User: The target is a Peptidase M15A C-terminal domain-containing protein, possibly just one domain of it: MIKTKNFNPETDIKLCCTCGETGCDKRSVKQMALNMLQRVRDEYGLPMTVTSGGRCPLHKSEKHRSVPADHQKCLGVDIRITGIAMGTKLAAIAGKCGFNAIAINLELGFIHLGYRPEVNKIVTWQY

The starting minibinder is: NNVIYAIVLKNLPKPIAIILGRLDDKKKASYYAEIFIEGEKIANLKFDEKGATFEFEIDGYTVKITITPSIEDGKLIFEIDPKLEKN

Predicted starting complex, target first:
Amino acid sequence: MIKTKNFNPETDIKLCCTCGETGCDKRSVKQMALNMLQRVRDEYGLPMTVTSGGRCPLHKSEKHRSVPADHQKCLGVDIRITGIAMGTKLAAIAGKCGFNAIAINLELGFIHLGYRPEVNKIVTWQY
Amino acid sequence: NNVIYAIVLKNLPKPIAIILGRLDDKKKASYYAEIFIEGEKIANLKFDEKGATFEFEIDGYTVKITITPSIEDGKLIFEIDPKLEKN
Repeated sequence: MIKTKNFNPETDIKLCCTCGETGCDKRSVKQMALNMLQRVRDEYGLPMTVTSGGRCPLHKSEKHRSVPADHQKCLGVDIRITGIAMGTKLAAIAGKCGFNAIAINLELGFIHLGYRPEVNKIVTWQY
Repeated sequence: NNVIYAIVLKNLPKPIAIILGRLDDKKKASYYAEIFIEGEKIANLKFDEKGATFEFEIDGYTVKITITPSIEDGKLIFEIDPKLEKN
């Protein structure tokens, strides 16, 4: 059963693909990344709202990709943020907890937390 | 516009916040990084596509941060490689 103390794909459907396309496999964040997210939650100490988790290849944000990215690999999760103070605090905690693909989208109000096991550095980007 | 990021190094209890972006100063494409510890700006870097390295000492450690910019599919990406050495 994939779940942690505060994150359960059975009760929080945003941890799974919600694209609604025919053929969507509703893939969810893998246990490893969910465990890392739980460590972030424990240190952050306040509720964290998931806005996106796993994404199937048919998802509108994924169907253009020739190579699966973090969400499609089920190693990425987006968390609602209310502004830059929250975003930077979560980014710092997430890096400590093992995420290494981290980027803040202030316009849409979320932070992307991704894990790329082949990379030994931190990658961030402009949305 | 800006890429805003923060890192916490494994054995250093203070987070390091980094603000990154692209400059439009009518010269070659250039980038900037502002580095903060506990809200205090400790560096303001300007660099080209070769990247930048910044080094400082804190709490008995030497911290070396290498920042490498790139563009993939029109998207500005930064690779951040922090190294920590005990003095």

Where do they meet?

Model: Binder strand 7 pairs with the target's C-terminal strand, with backbone hydrogen bonds from L76, F78 and I80 to target Q126, T124 and I122. Binder strand 1 lies against that same stretch and the target helix carrying T88, A91 and A92. Nothing here is measured: the structures and all effects on binding are computed predictions.

User: The first step is L76E. What does that do to the binder?

Model: L76 rests against target Q126 and shares a backbone hydrogen bond with it. With glutamate, the modelled interface deteriorates, so the start remains the working design. E76 loses the bond and only grazes target W125 and Q126, perhaps because glutamate supports the strand less well.

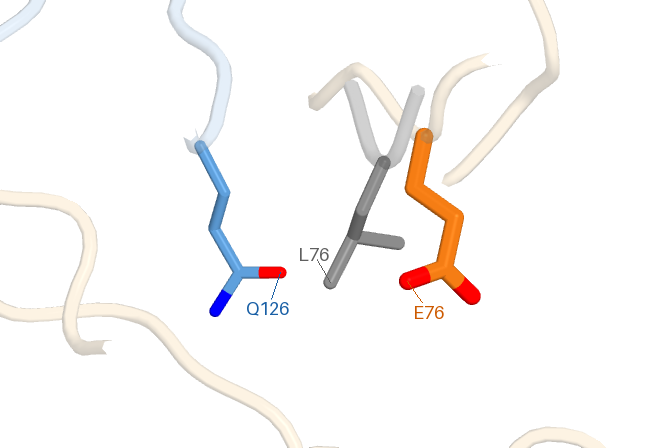
L76E beside target Q126, with the old side chain in gray, the new one in orange and the target in blue. Each close-up shows one of several predicted models, with close polar atoms joined by dashes; a bond that most other predictions lack is treated as absent in the text.

User: What about I7F, in strand 1?

Model: I7 leans on target I122. The modelled interface improves, and I7F enters the working design. F7 makes only glancing contact with target A92, so the contacts do not explain the gain.

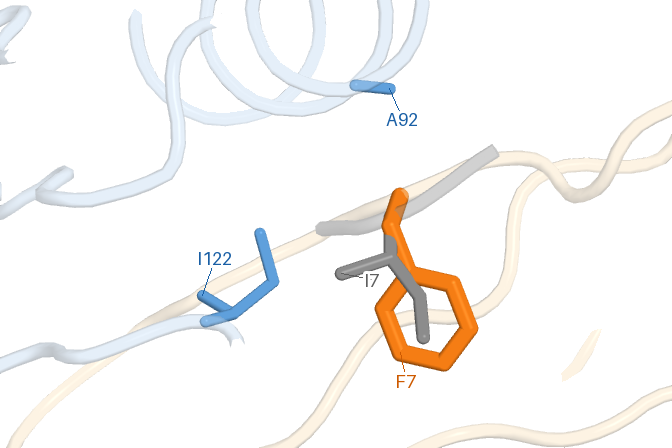
I7F with target A92 and I122.

User: And I77H, in strand 7?

Model: I77 sits against target W125. The modelled interface is about as good as before, and isoleucine stays. Histidine meets the same tryptophan, suggesting that a more polar ring can cover it too.

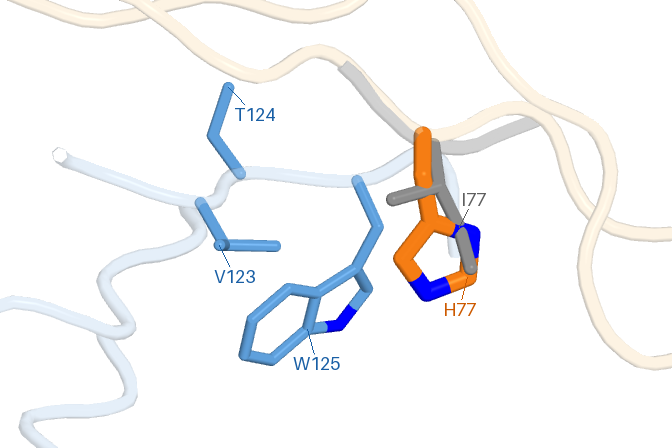
I77H with target V123, T124 and W125.

User: What happens with L20Q?

Model: L20, in strand 2, just brushes target T124. The modelled interface deteriorates sharply, and the mutation is dropped. Q20 has the same faint contact, so the cause may lie in placing a polar amide where the binder needs nonpolar packing.

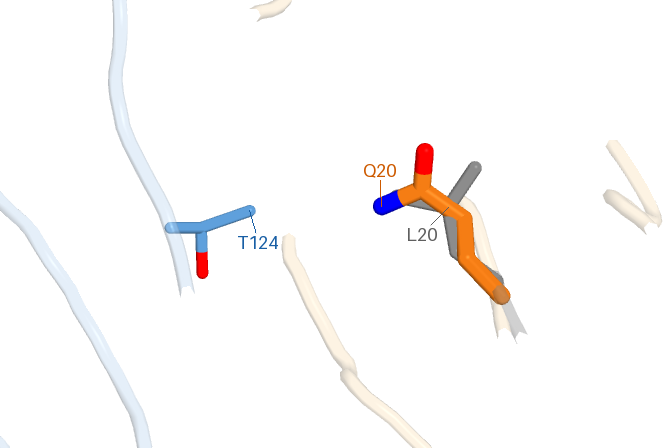
L20Q near target T124.

User: How does I80Y fare?

Model: I80 pairs through its backbone with target I122. There is a large deterioration in the modelled interface, so I80 stays. The variant cannot be placed reliably on the target; possibly tyrosine is too bulky beside the paired strands.

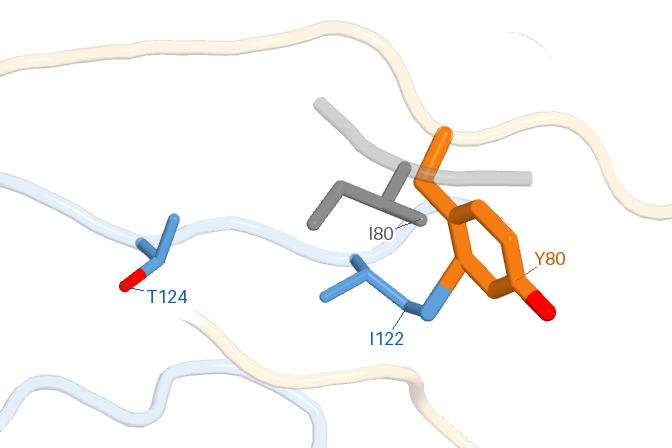
I80Y with target I122 and T124.

User: Y5F removes just a hydroxyl. What follows?

Model: Y5, in strand 1, nestles among target A91, I102 and I122. The modelled interface improves, and Y5F joins I7F in the working design. F5 keeps those neighbours and also reaches target T124, while binder P82 regains contact with target I122. This largely nonpolar patch probably prefers a ring with no hydroxyl to bury.

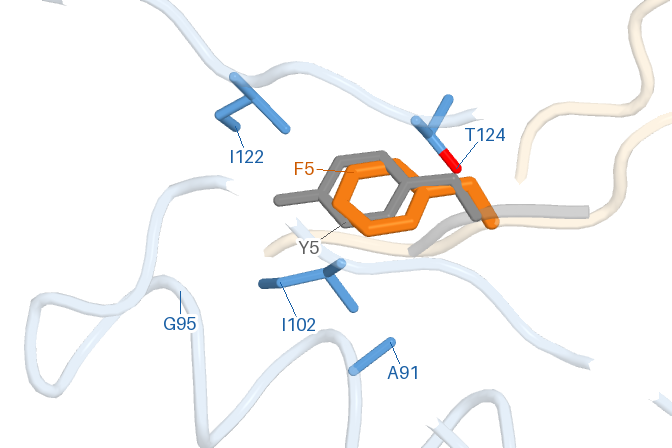
Y5F among target A91, I102, I122 and T124.

User: What does D81P do?

Model: D81, in strand 7, lies against target K121. Proline makes the modelled interface deteriorate badly and is not kept. No trustworthy pose emerges. Proline lacks a backbone NH and restricts backbone angles, so it plausibly distorts the pairing strand.

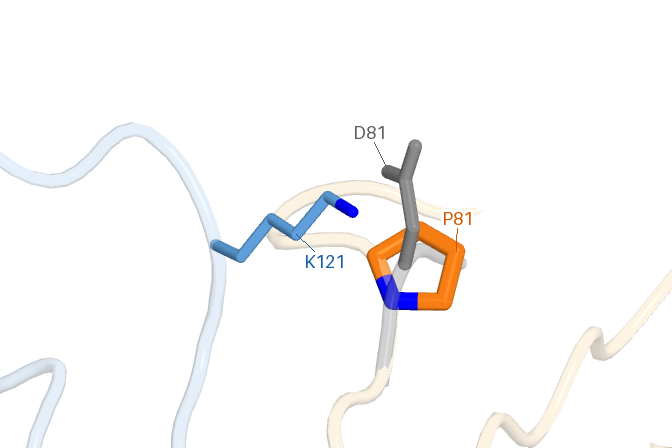
D81P beside target K121.

User: And the pair N2Q+L76Q?

Model: Binder N2, in a loop, skims target Q126, which L76 both touches and hydrogen-bonds to. The modelled interface deteriorates, and neither mutation is retained. Both glutamines preserve the old contacts, leaving the loss unexplained. A preference for leucine at 76 would fit L76E too, but N2Q could contribute.

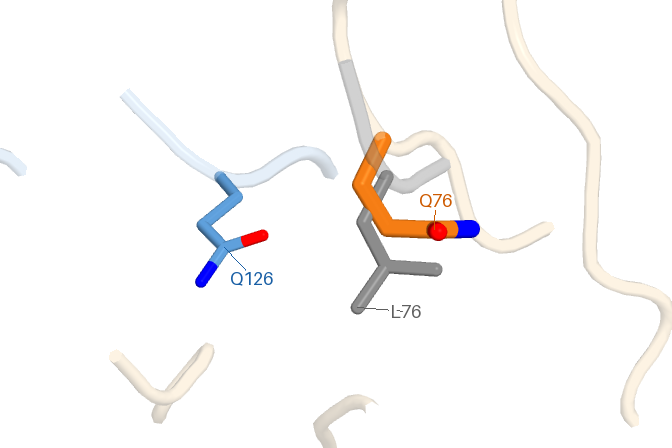
L76Q beside target Q126.

User: What if the ring at position 5 becomes lysine, F5K?

Model: F5 contacts target A91, I102, I122 and T124. The modelled interface deteriorates severely, so phenylalanine remains. The pose is too uncertain to read contacts from, but burying a charge in this greasy patch is likely to be costly.

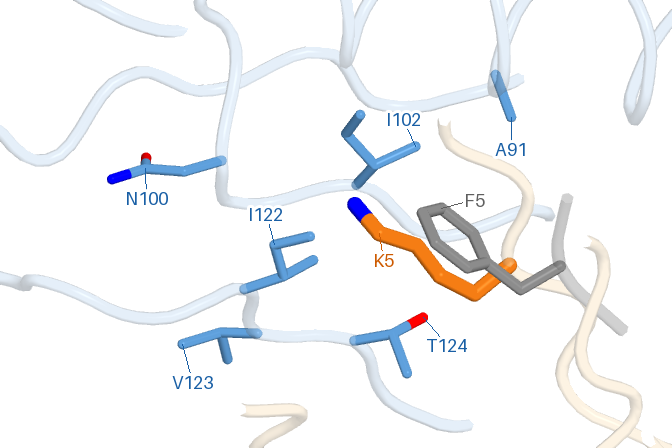
F5K with target A91, I102, I122 and T124.

User: How does I80Y behave now that the working design has F5?

Model: I80 still makes its backbone bond to target I122. Again the modelled interface deteriorates greatly, and tyrosine is rejected. This time Y80 has a pose, keeping the bond and touching target I122 and T124, but binder P82 comes off I122. The ring may crowd its neighbours even as it adds contacts.

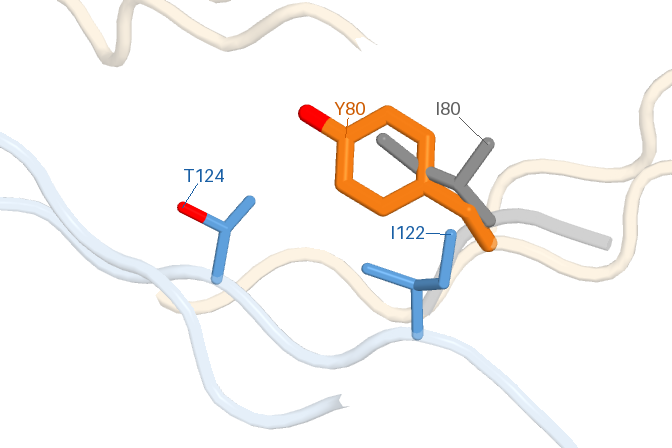
I80Y in the F5 design, with target I122 and T124.

User: What about A6Y?

Model: A6, in strand 1, faces the target helix, touching T88 and making a backbone hydrogen bond with A92. This step brings a steep deterioration of the modelled interface, and alanine stays. Y6 touches both residues but loses the bond, which suggests that a small side chain lets the strand approach the helix closely.

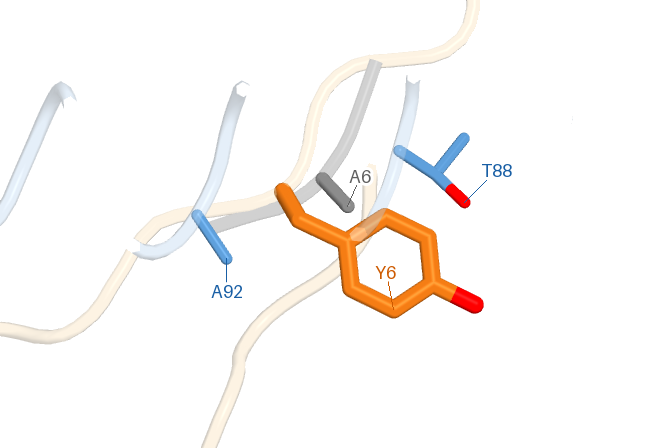
A6Y against target T88 and A92.

User: And methionine at 77, I77M?

Model: I77 covers target W125. The modelled interface holds roughly level, so the working design is unchanged. M77 covers W125 too, although binder P82 loses touch with target I122. Together with histidine, this points to a tolerant position.

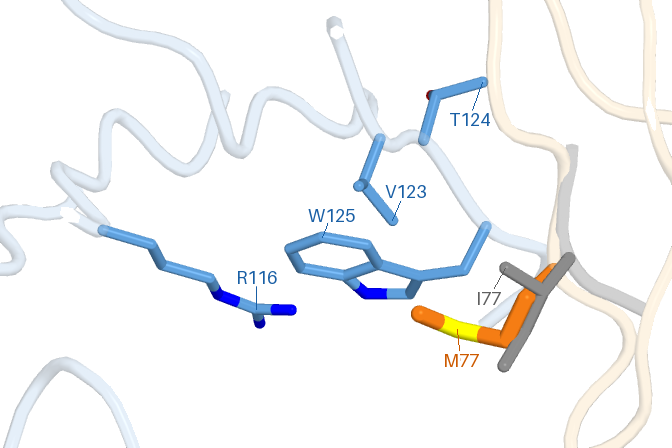
I77M with target R116, V123, T124 and W125.

User: What comes of V3I+Y61I?

Model: V3, in strand 1, lies across target T124, W125 and Q126, while Y61, in strand 6, has no lasting target contact. The modelled interface deteriorates, and both are discarded. I3 keeps W125 and Q126 but loses T124. Its extra carbon may fit poorly, or Y61I may disturb the binder's fold; this step cannot separate them.

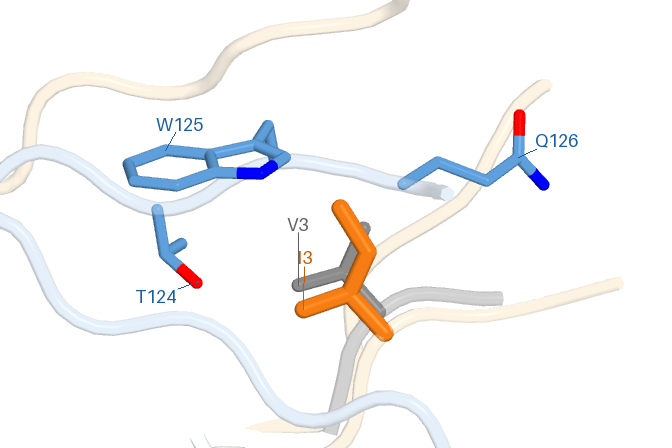
V3I with target T124, W125 and Q126.

User: And A17E+Y32F?

Model: Neither A17, in strand 2, nor Y32, in strand 3, consistently touches the target. The modelled interface improves, and the working design takes both. E17 just reaches target T88, F32 still has no stable contact, and binder A6 loses its backbone bond to target A92, so that bond appears dispensable and its loss alone is unlikely to explain A6Y. These contacts do not account for the gain, and neither mutation can be credited alone.

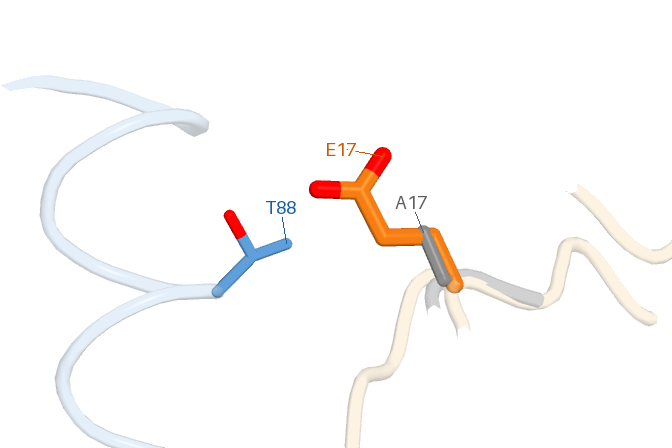
A17E near target T88.

User: What about the neighbouring Y31F?

Model: Y31, also in strand 3, has no regular partner on the target. Little changes in the quality of the modelled interface, and tyrosine is retained. F31 finds no partner either, though the bond from binder A6 to target A92 returns. The hydroxyl seems to matter little.

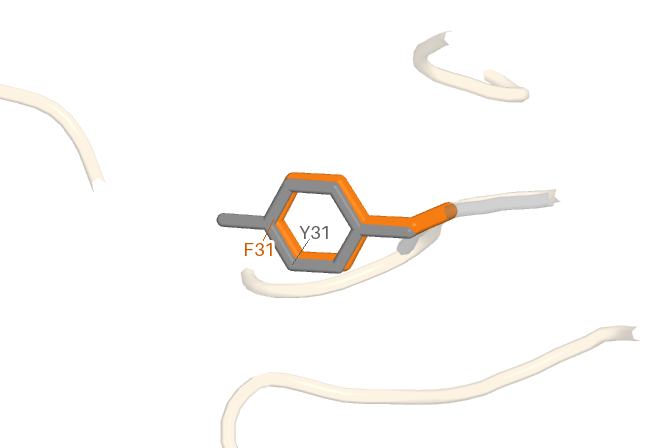
Y31F, with no target residue close enough to draw.

User: What does a smaller side chain do at 80, with I80A?

Model: I80 holds target I122 through its backbone. The modelled interface deteriorates, though less than with tyrosine, and isoleucine stays. A80 keeps the bond, so the side chain probably matters in its own right, perhaps because branched isoleucine favors a strand and fills the local space.

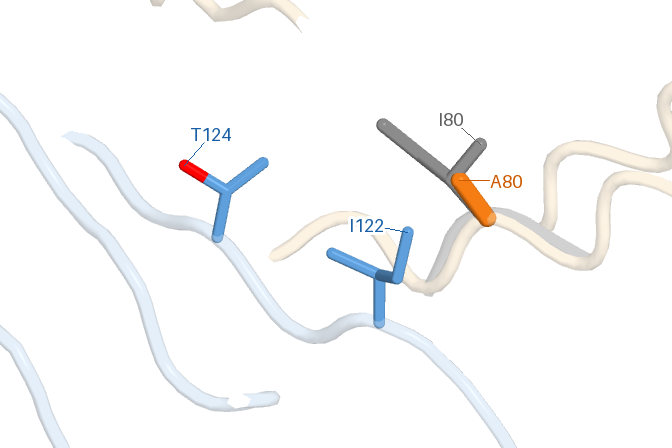
I80A with target I122 and T124.

User: And a charged one, I80K?

Model: The starting point is the same backbone bond to target I122. Lysine causes the modelled interface to deteriorate heavily and is set aside. K80 touches target K121 and I122, but the bond is gone; binder E79 also leaves K121, while binder E17 settles against target T88. A long, charged side chain likely upsets the strand pairing.

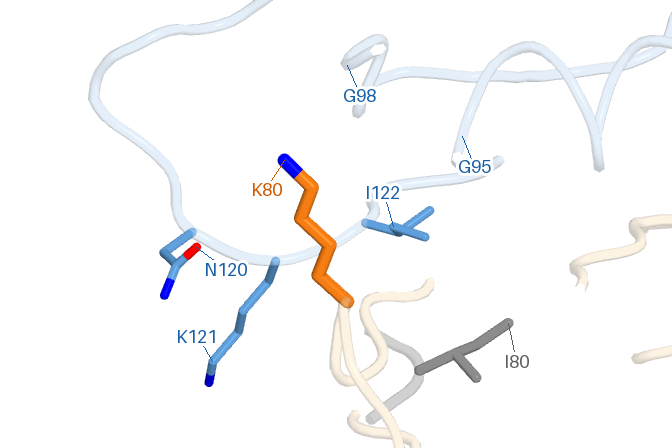
I80K, with the old binder laid onto the new pose, near target N120, K121 and I122.

User: How does I18P turn out?

Model: I18, in strand 2, makes no sustained contact with the target. The modelled interface deteriorates drastically, so I18 is kept. P18 makes none either, but the binder shifts: N1 loses its hydrogen bond to target Q126, and V3 leaves target T124 and W125. New contacts, a salt bridge from binder E72 to target R116 and binder I77 against target V123, do not compensate. Proline probably deforms the sheet that positions the interface.

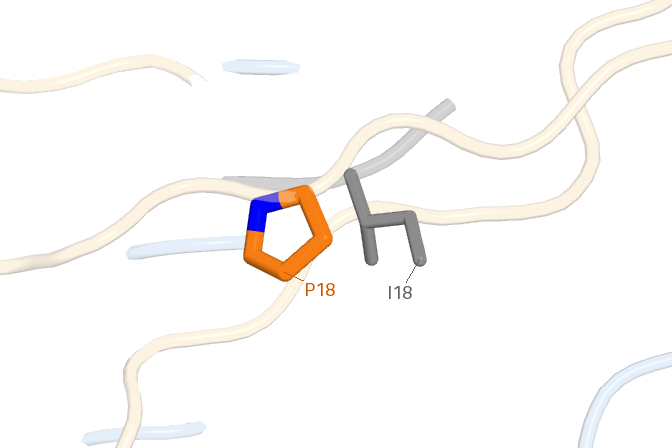
I18P, with the old binder laid onto the new pose and no target residue close enough to draw.

User: What about the charge reversal E49K?

Model: E49 sits in a binder loop without a stable target contact. The modelled interface comes out much the same, and glutamate stays. K49 does not engage the target either, although binder A6 regains its bond to target A92. Charge here seems unimportant.

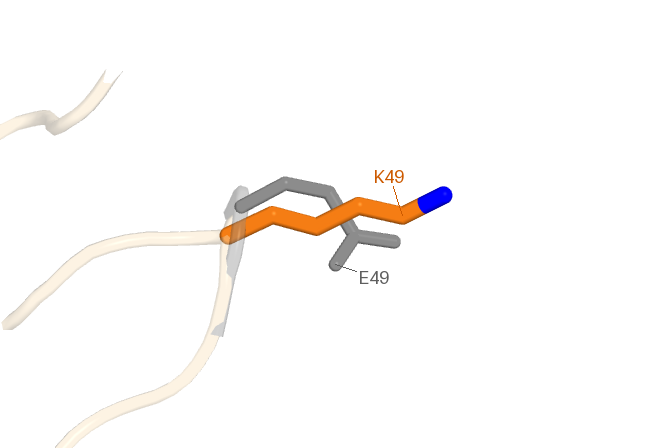
E49K, with no target residue near enough to show.

User: Which design comes out best overall?

Model: The one carrying Y5F+I7F+A17E+Y32F, whose modelled interface is confidently predicted and greatly improved over the start: NNVIFAFVLKNLPKPIEIILGRLDDKKKASYFAEIFIEGEKIANLKFDEKGATFEFEIDGYTVKITITPSIEDGKLIFEIDPKLEKN

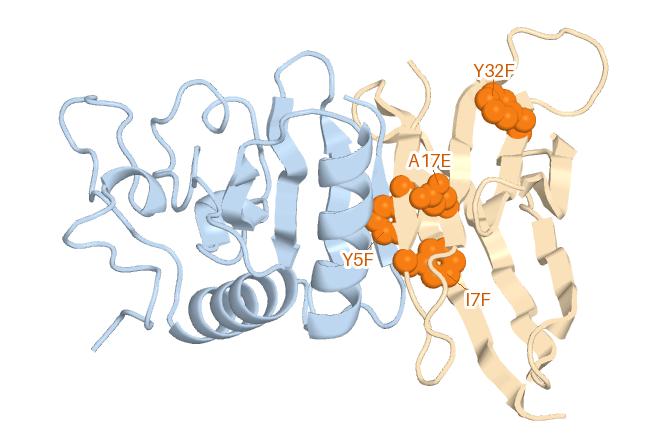
The final complex, with the target in pale blue, the binder in pale orange and the side chains of Y5F+I7F+A17E+Y32F as orange spheres.

User: So what does this target want from a binder?

Model: The predictions favor a regular strand that pairs binder positions 76, 78 and 80 with target Q126, T124 and I122. Isoleucine at 80 beats the smaller, aromatic and charged replacements tried, and leucine at 76 beats glutamate. Position 77 can cover target W125 with isoleucine, histidine or methionine.

On strand 1, they favor phenylalanine at 5, in the nonpolar patch of target A91, I102 and I122, and a small residue at 6, against target T88. Phenylalanine is also preferred at 7, where it rests on target I122 in the final design, and valine at 3 spans target T124 to Q126. Binder E17 and F32 are supported only as a pair.

They disfavor lysine at 5 or 80, tyrosine at 6 or 80, proline at strand positions 18 and 81, and glutamine at 20. Positions 18 and 20 have little or no target contact, so the sheet behind the interface probably needs as much care as the interface itself.